The surface that this nanobody covers on the cystatin-A2-like protein of Hyperolius riggenbachi is a patch of beta strands bordered by loops and part of a helix. Valine, methionine and histidine side chains lie across it, with acidic groups around them.

Target sequence: MAAETTTEKRCPSAKPHVVGGFGEEHPANKAVEDACHAVKTDFQKKSGENVAMFHPVSYKSQVVSGTNYLIKVDCGSGSYAHIKVHVPLPHAKEQHPTLLSFKLHKKEEDPLVPFEQPVLDV

Starting nanobody: EVQLVESGGGLVQPGGSLRLSCTASGMISGFSYMGWYRQAPGNQRELAATIFSSGSTAYADSVKGRFTISRDKNTVYLQMNSLKPEDTAVYYCHLKLYDSGRKLVNYWGQGTQVTVSS

Every structure and every change in binding described here is computed, not measured. Numbering is sequential along each chain and follows no antibody scheme.

In the starting design, binder Tyr33, Leu47, Thr50 and Phe52 gather around target Met53. From CDR3, Lys96 and Leu104 reach target Val57 and Glu108, while Tyr98 lies against target Pro27 and Ser58. Each variant is compared with the baseline, the best design so far.

If you make Ser56Leu/Lys96Tyr in this binder, predicted binding drops sharply. Ser56 has no stable contact, but Lys96 rests on target Val57, hydrogen-bonds to Tyr80 and forms a salt bridge with Glu108. The variant cannot be placed reliably. Losing the positive charge is a plausible cause, though the mutations are not tested separately.

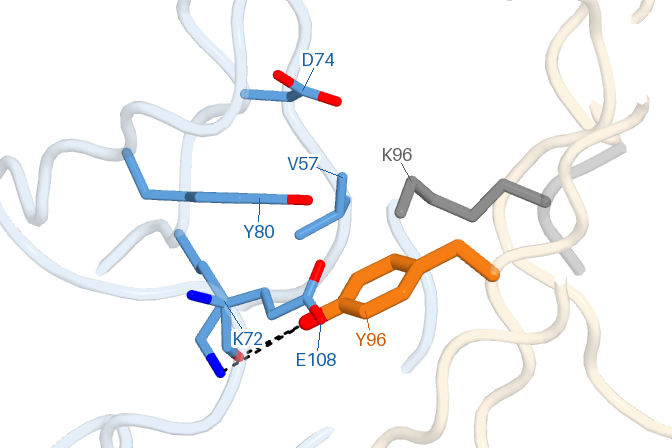
Lys96Tyr, with the old side chain in gray, the new in orange, and target Val57, Lys72, Asp74, Tyr80 and Glu108 in blue. Each close-up shows one of several predicted models, with close polar atoms joined by dashes; the description keeps to bonds found in a majority of the models.

The predicted outcome of Tyr33Asn/Ser56His is a large loss of binding. In CDR1, Tyr33 covers target Met53 and Val57 and hydrogen-bonds to Asp74. Asparagine is probably too short to do both jobs, although the histidine replacing the unengaged Ser56 may also interfere. No dependable complex emerges.

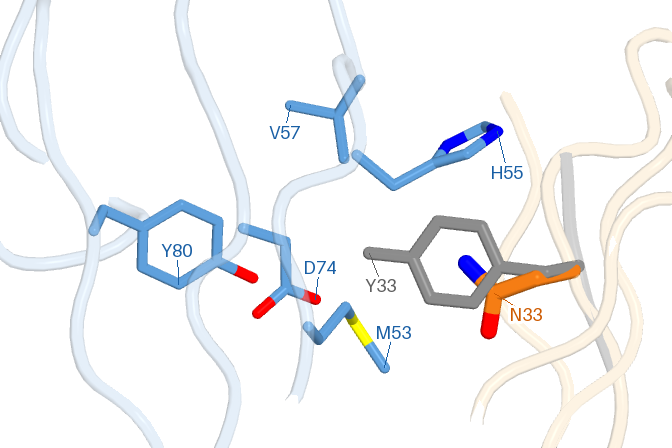
Tyr33Asn, overlaid on the baseline pose, near target Met53, Val57 and Asp74.

The binder with Ala58Pro/Leu104Asp is expected to bind far less avidly than the baseline, and its placement is uncertain. Aspartate brings a negative charge to where leucine meets target Val57 and Glu108, inviting repulsion. Binder Ala58 only grazes target Ala52, but proline could distort the CDR2 backbone.

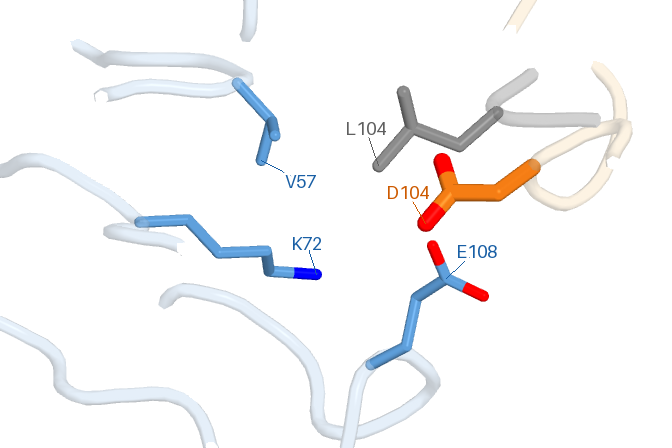
Leu104Asp, overlaid on the baseline pose, near target Val57, Lys72 and Glu108.

Should Tyr33Met/Tyr98Thr be adopted, the target is predicted to be held much more weakly. Methionine is hydrophobic but lacks the hydroxyl that bonds to target Asp74, and threonine offers target Pro27 and Ser58 less surface than a ring does. Either loss could explain why no clear binding mode remains.

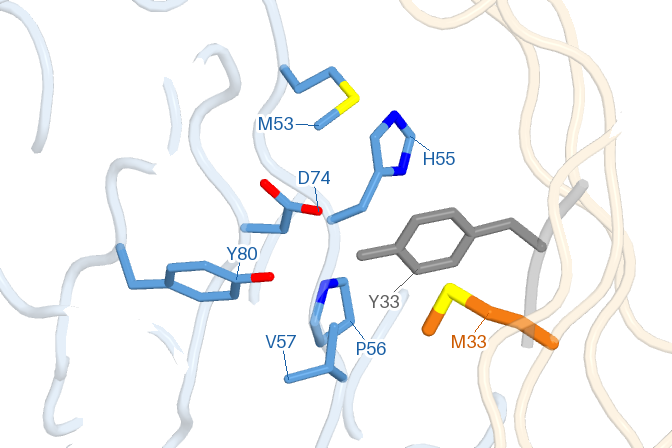
Tyr33Met beside target Met53, His55, Val57 and Asp74.

With Lys96Met/Tyr98Phe in the binder, computed binding falls steeply, leaving no trustworthy arrangement. Methionine roughly keeps the shape of lysine but cannot replace its polar links to target Tyr80 and Glu108. Phenylalanine keeps the ring that meets target Pro27, so suspicion falls mainly on binder position 96.

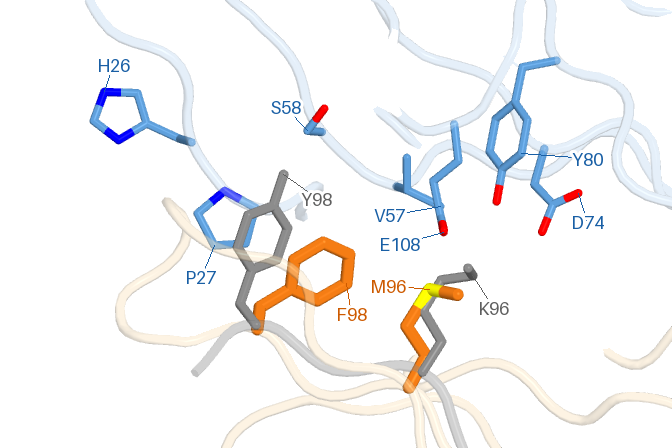
Lys96Met/Tyr98Phe, overlaid on the baseline pose, near target Pro27, Val57, Tyr80 and Glu108.

The outcome of Leu104Ile/Val105Leu is a predicted gain in binding, and this variant becomes the baseline. Ile104 retains the contacts with target Val57 and Glu108 and adds Lys72, while binder residue 105 has no lasting contact in either form. Elsewhere, binder Ser32 gains a hydrogen bond to the target Val57 backbone and binder Thr50 engages target His55, although binder Tyr33 leaves Val57. The pair may let the whole interface settle differently.

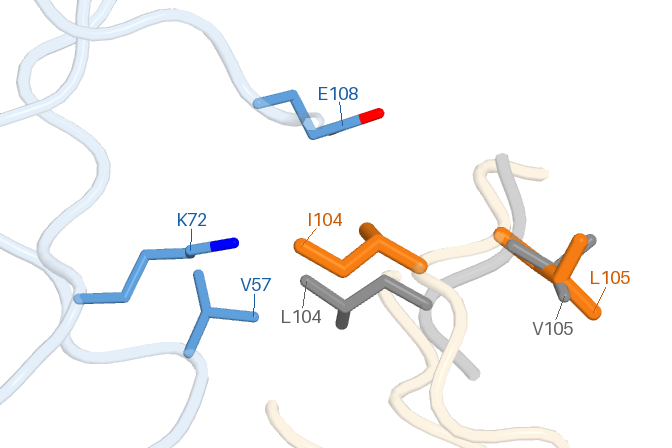
Leu104Ile/Val105Leu beside target Val57, Lys72 and Glu108.

The binder with Gly30Ile/Ser32Tyr is predicted to bind much less avidly than this baseline. Gly30 merely brushes target Pro27, and Ser32 sits against target Val57, bonded to its backbone. The variant finds no convincing fit, perhaps because the larger side chains crowd this stretch of CDR1.

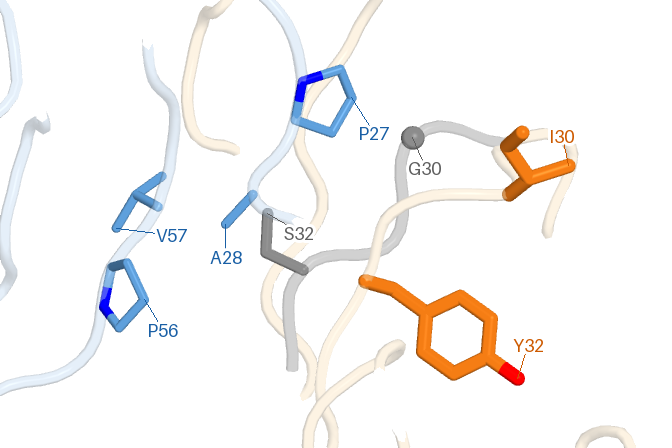
Gly30Ile/Ser32Tyr, overlaid on the baseline pose, near target Pro27, Ala28, Pro56 and Val57.

Should Phe52Ile/Ser54Tyr be adopted, the modelled hold on the target becomes far weaker, with no reliable orientation. In CDR2, Phe52 lies against target Glu33 and His55, while Ser54 touches target Lys30 and hydrogen-bonds to Glu33. Isoleucine gives up a flat aromatic face, and tyrosine may be too long for the space beside the helix.

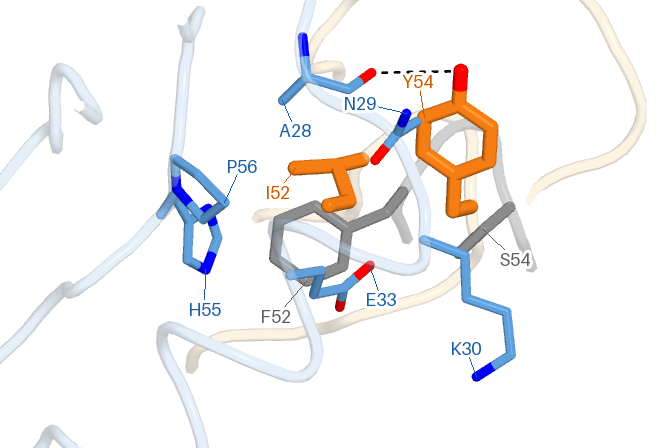
Phe52Ile/Ser54Tyr beside target Lys30, Glu33 and His55.

If you make Gly30Ile/Tyr33Trp, predicted binding goes down greatly and the complex becomes ill defined. Baseline Tyr33 contacts target Met53 and His55 and bonds to Asp74. Tryptophan is bulkier and positions its hydrogen-bond donor differently. However, Gly30Ile, near target Pro27, also features in an earlier loss and could be responsible.

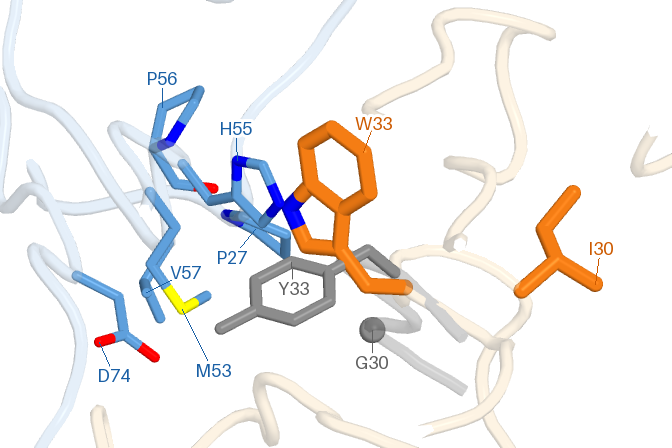
Gly30Ile/Tyr33Trp, overlaid on the baseline pose, near target Pro27, Met53, His55 and Asp74.

The computed outcome of Ser53Arg/Ser54Gly is a severe loss of binding. Ser53 only skims target Ala28 and Glu33. Arginine might in principle pair with that glutamate, but no credible structure supports this. Glycine, meanwhile, removes the Ser54 side chain from target Lys30 and Glu33 and may loosen the loop.

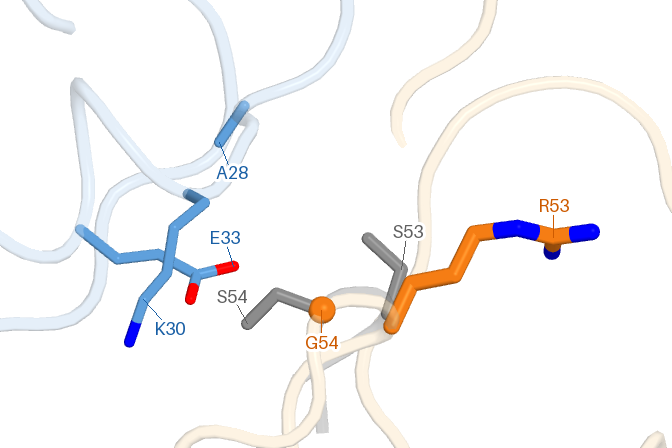
Ser53Arg/Ser54Gly, overlaid on the baseline pose, near target Ala28, Lys30 and Glu33.

The binder with Tyr33Asn/Ser53Met is expected to bind far less avidly than the baseline. Asparagine again removes the ring and hydroxyl that serve target Met53, His55 and Asp74, while methionine adds bulk where serine hardly meets the target. The new contacts are uncertain, but the repeated loss points toward binder position 33.

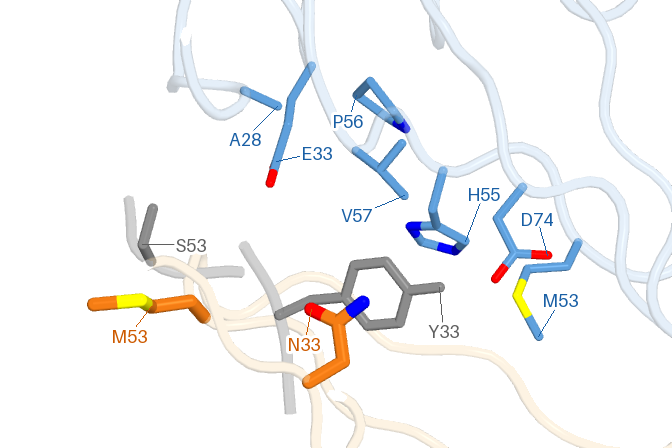
Tyr33Asn/Ser53Met beside target Glu33, Met53, His55 and Asp74.

Should Phe52His/Arg102Leu be adopted, a much weaker grip is predicted, without a settled geometry. Histidine offers target Glu33 and His55 a smaller, more polar ring, and leucine cannot keep the salt bridge from binder Arg102 to target Glu24. This variant alone cannot apportion the loss.

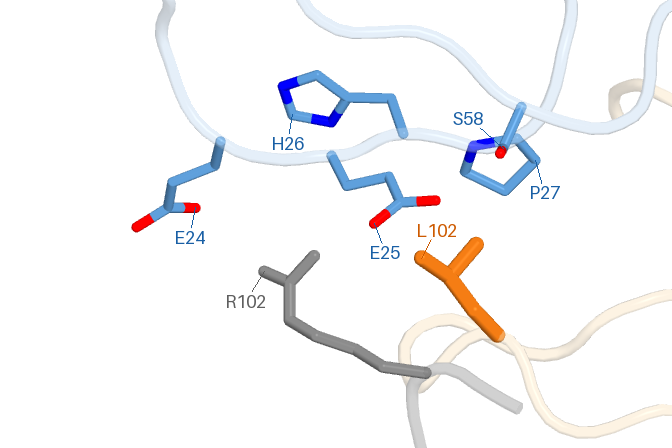
Arg102Leu beside target Glu24, Glu25 and His26.

If you make Ser32Ile/Tyr98Phe, predicted binding goes up, and both mutations join the baseline. Ile32 gives up the hydrogen bond to target Val57 but still lies against that residue, a reasonable hydrophobic match. Phe98 keeps the tyrosine's contacts with target Glu25, His26, Pro27 and Ser58, and binder Arg102 gains packing against target Glu24. Neither mutation earns sole credit, but tolerance of Phe98 here suggests that Lys96Met drives the earlier loss with Lys96Met/Tyr98Phe.

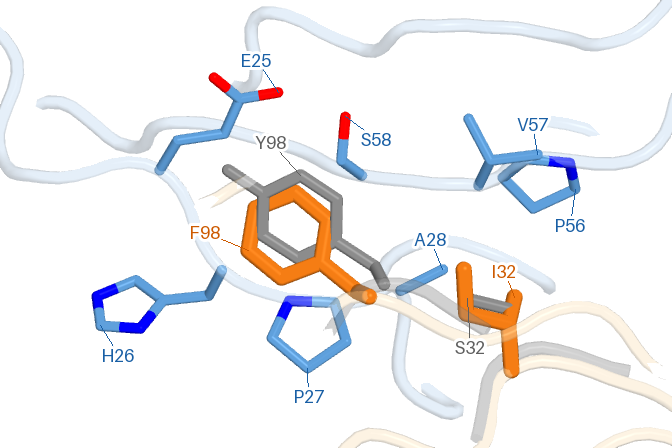
Ser32Ile/Tyr98Phe beside target Glu25, His26, Pro27, Val57 and Ser58.

The outcome of Phe98Tyr/Ile104Leu is a predicted loss of binding, so the baseline stands. The restored tyrosine contacts target Pro27 and Val57, bonding to the latter's backbone, but leaves Glu25, His26 and Ser58. Leu104 still meets target Val57 and Glu108. The nanobody shifts, gaining framework contacts with target Ser77 while losing packing on target His55 and Glu33. The new hydrogen bonds apparently do not repay that loss.

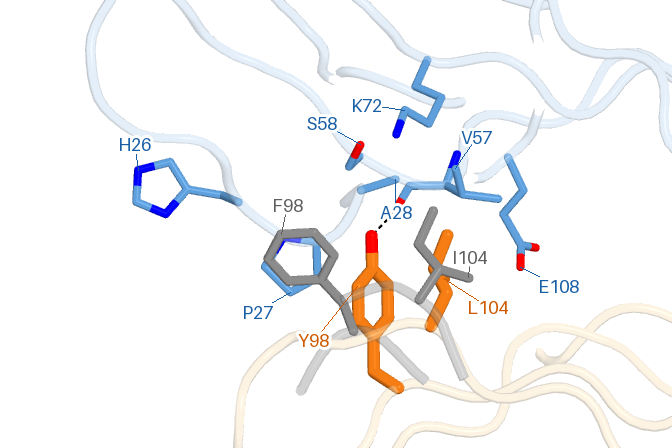
Phe98Tyr/Ile104Leu beside target Pro27, Val57, Ser58 and Glu108.

The binder with Tyr33His/Phe52Arg is modelled as binding far less avidly than the baseline. Where phenylalanine simply packs, Arg52 forms a salt bridge with target Glu33 and a hydrogen bond to His55. Yet binder His33 keeps no steady hold on target Met53, His55, Val57 or Asp74, and binder Thr50 loses its packing against His55. These losses seem to outweigh the new charge pair.

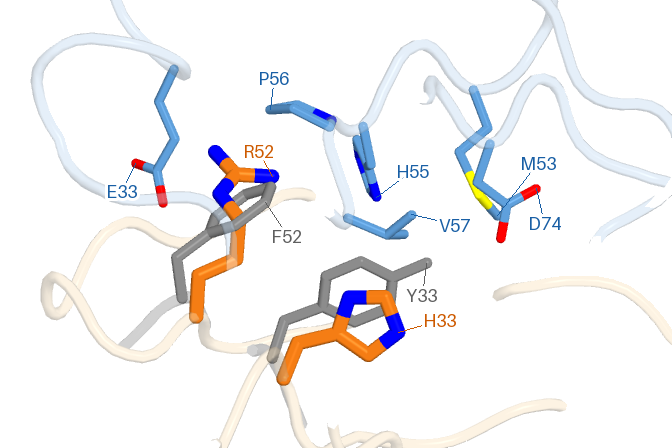
Tyr33His/Phe52Arg beside target Glu33, Met53, His55 and Asp74.

Should Asp99Gly/Arg102Gly be adopted, the target is predicted to be held more tightly, and the pair is carried forward. Binder residue 99 has no persistent contact before or after. Gly102 forfeits the salt bridge to target Glu24 and only grazes Glu25. The contacts do not explain the gain; glycine may let CDR3 relax, or removing Asp99 may ease repulsion from an acidic surface.

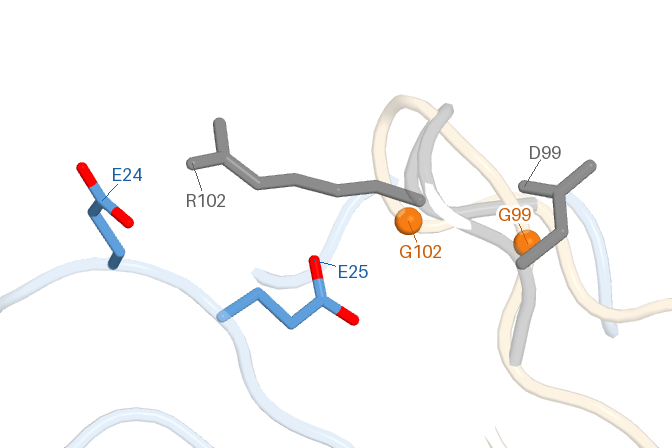
Asp99Gly/Arg102Gly beside target Glu24 and Glu25.

If you make Tyr33Arg/Lys96Arg, computed binding drops heavily and the binder has no assured placement. Tyr33 spans target Met53, His55 and Val57 and bonds to Asp74, while Lys96 now bridges target Asp74 and Glu108 and bonds to Tyr80. Arginine has a suitable charge for those acids, so the fault may lie in its shape or in the missing ring.

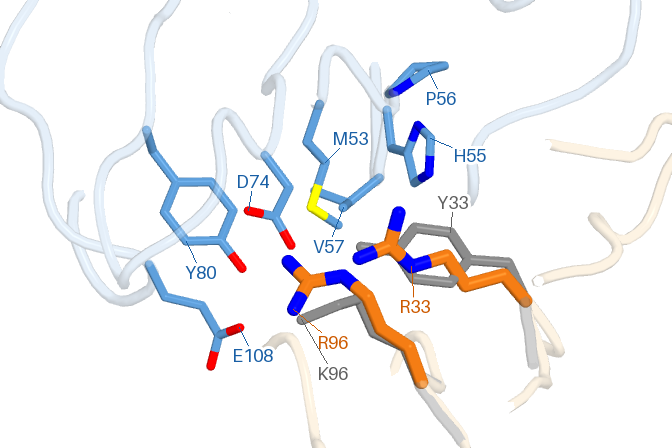
Tyr33Arg/Lys96Arg, overlaid on the baseline pose, near target Met53, Val57, Asp74 and Glu108.

The best design overall carries Ser32Ile/Tyr98Phe/Asp99Gly/Arg102Gly/Leu104Ile/Val105Leu. It is predicted to bind far better than the starting nanobody, through a confidently modelled interface.

Final nanobody: EVQLVESGGGLVQPGGSLRLSCTASGMISGFIYMGWYRQAPGNQRELAATIFSSGSTAYADSVKGRFTISRDKNTVYLQMNSLKPEDTAVYYCHLKLFGSGGKILNYWGQGTQVTVSS

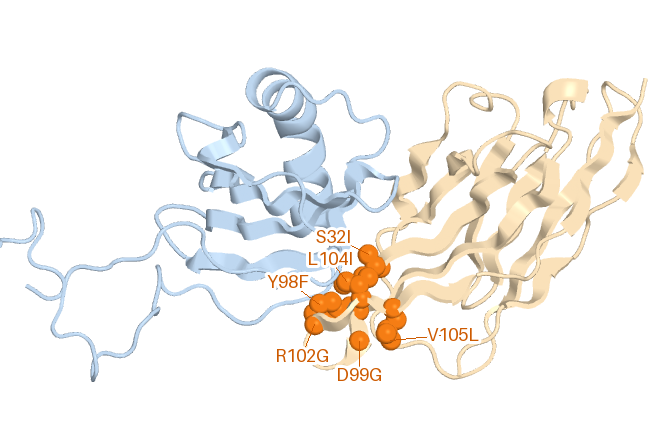
The final complex, with the target in pale blue, the binder in pale orange and the side chains that differ from the start as orange spheres.

The predictions favor a binder that covers target Met53, His55 and Val57 with nonpolar surface while supplying partners for the surrounding acids. At the center, they favor tyrosine at binder position 33, to pack and to reach target Asp74, and lysine at 96, to meet target Asp74, Tyr80 and Glu108. Isoleucines at binder positions 32 and 104 suit target Val57, and phenylalanines at 52 and 98 suit target His55 and the Pro27 loop, respectively. Binder Leu47 covers target Met53. Small polar binder residues complete the rim: Thr50 bonds to target His55, Ser54 and Ser56 to target Glu33, and Asn106 to target Glu108. Glycines at binder positions 99 and 102 are favored together, even at the cost of a peripheral salt bridge.

The predictions disfavor variants that replace binder Tyr33, Phe52 or Lys96, put an acid at 104, or add bulk at 30, 53 or 54. Because the mutations all come in pairs, each preference at a single position remains an inference.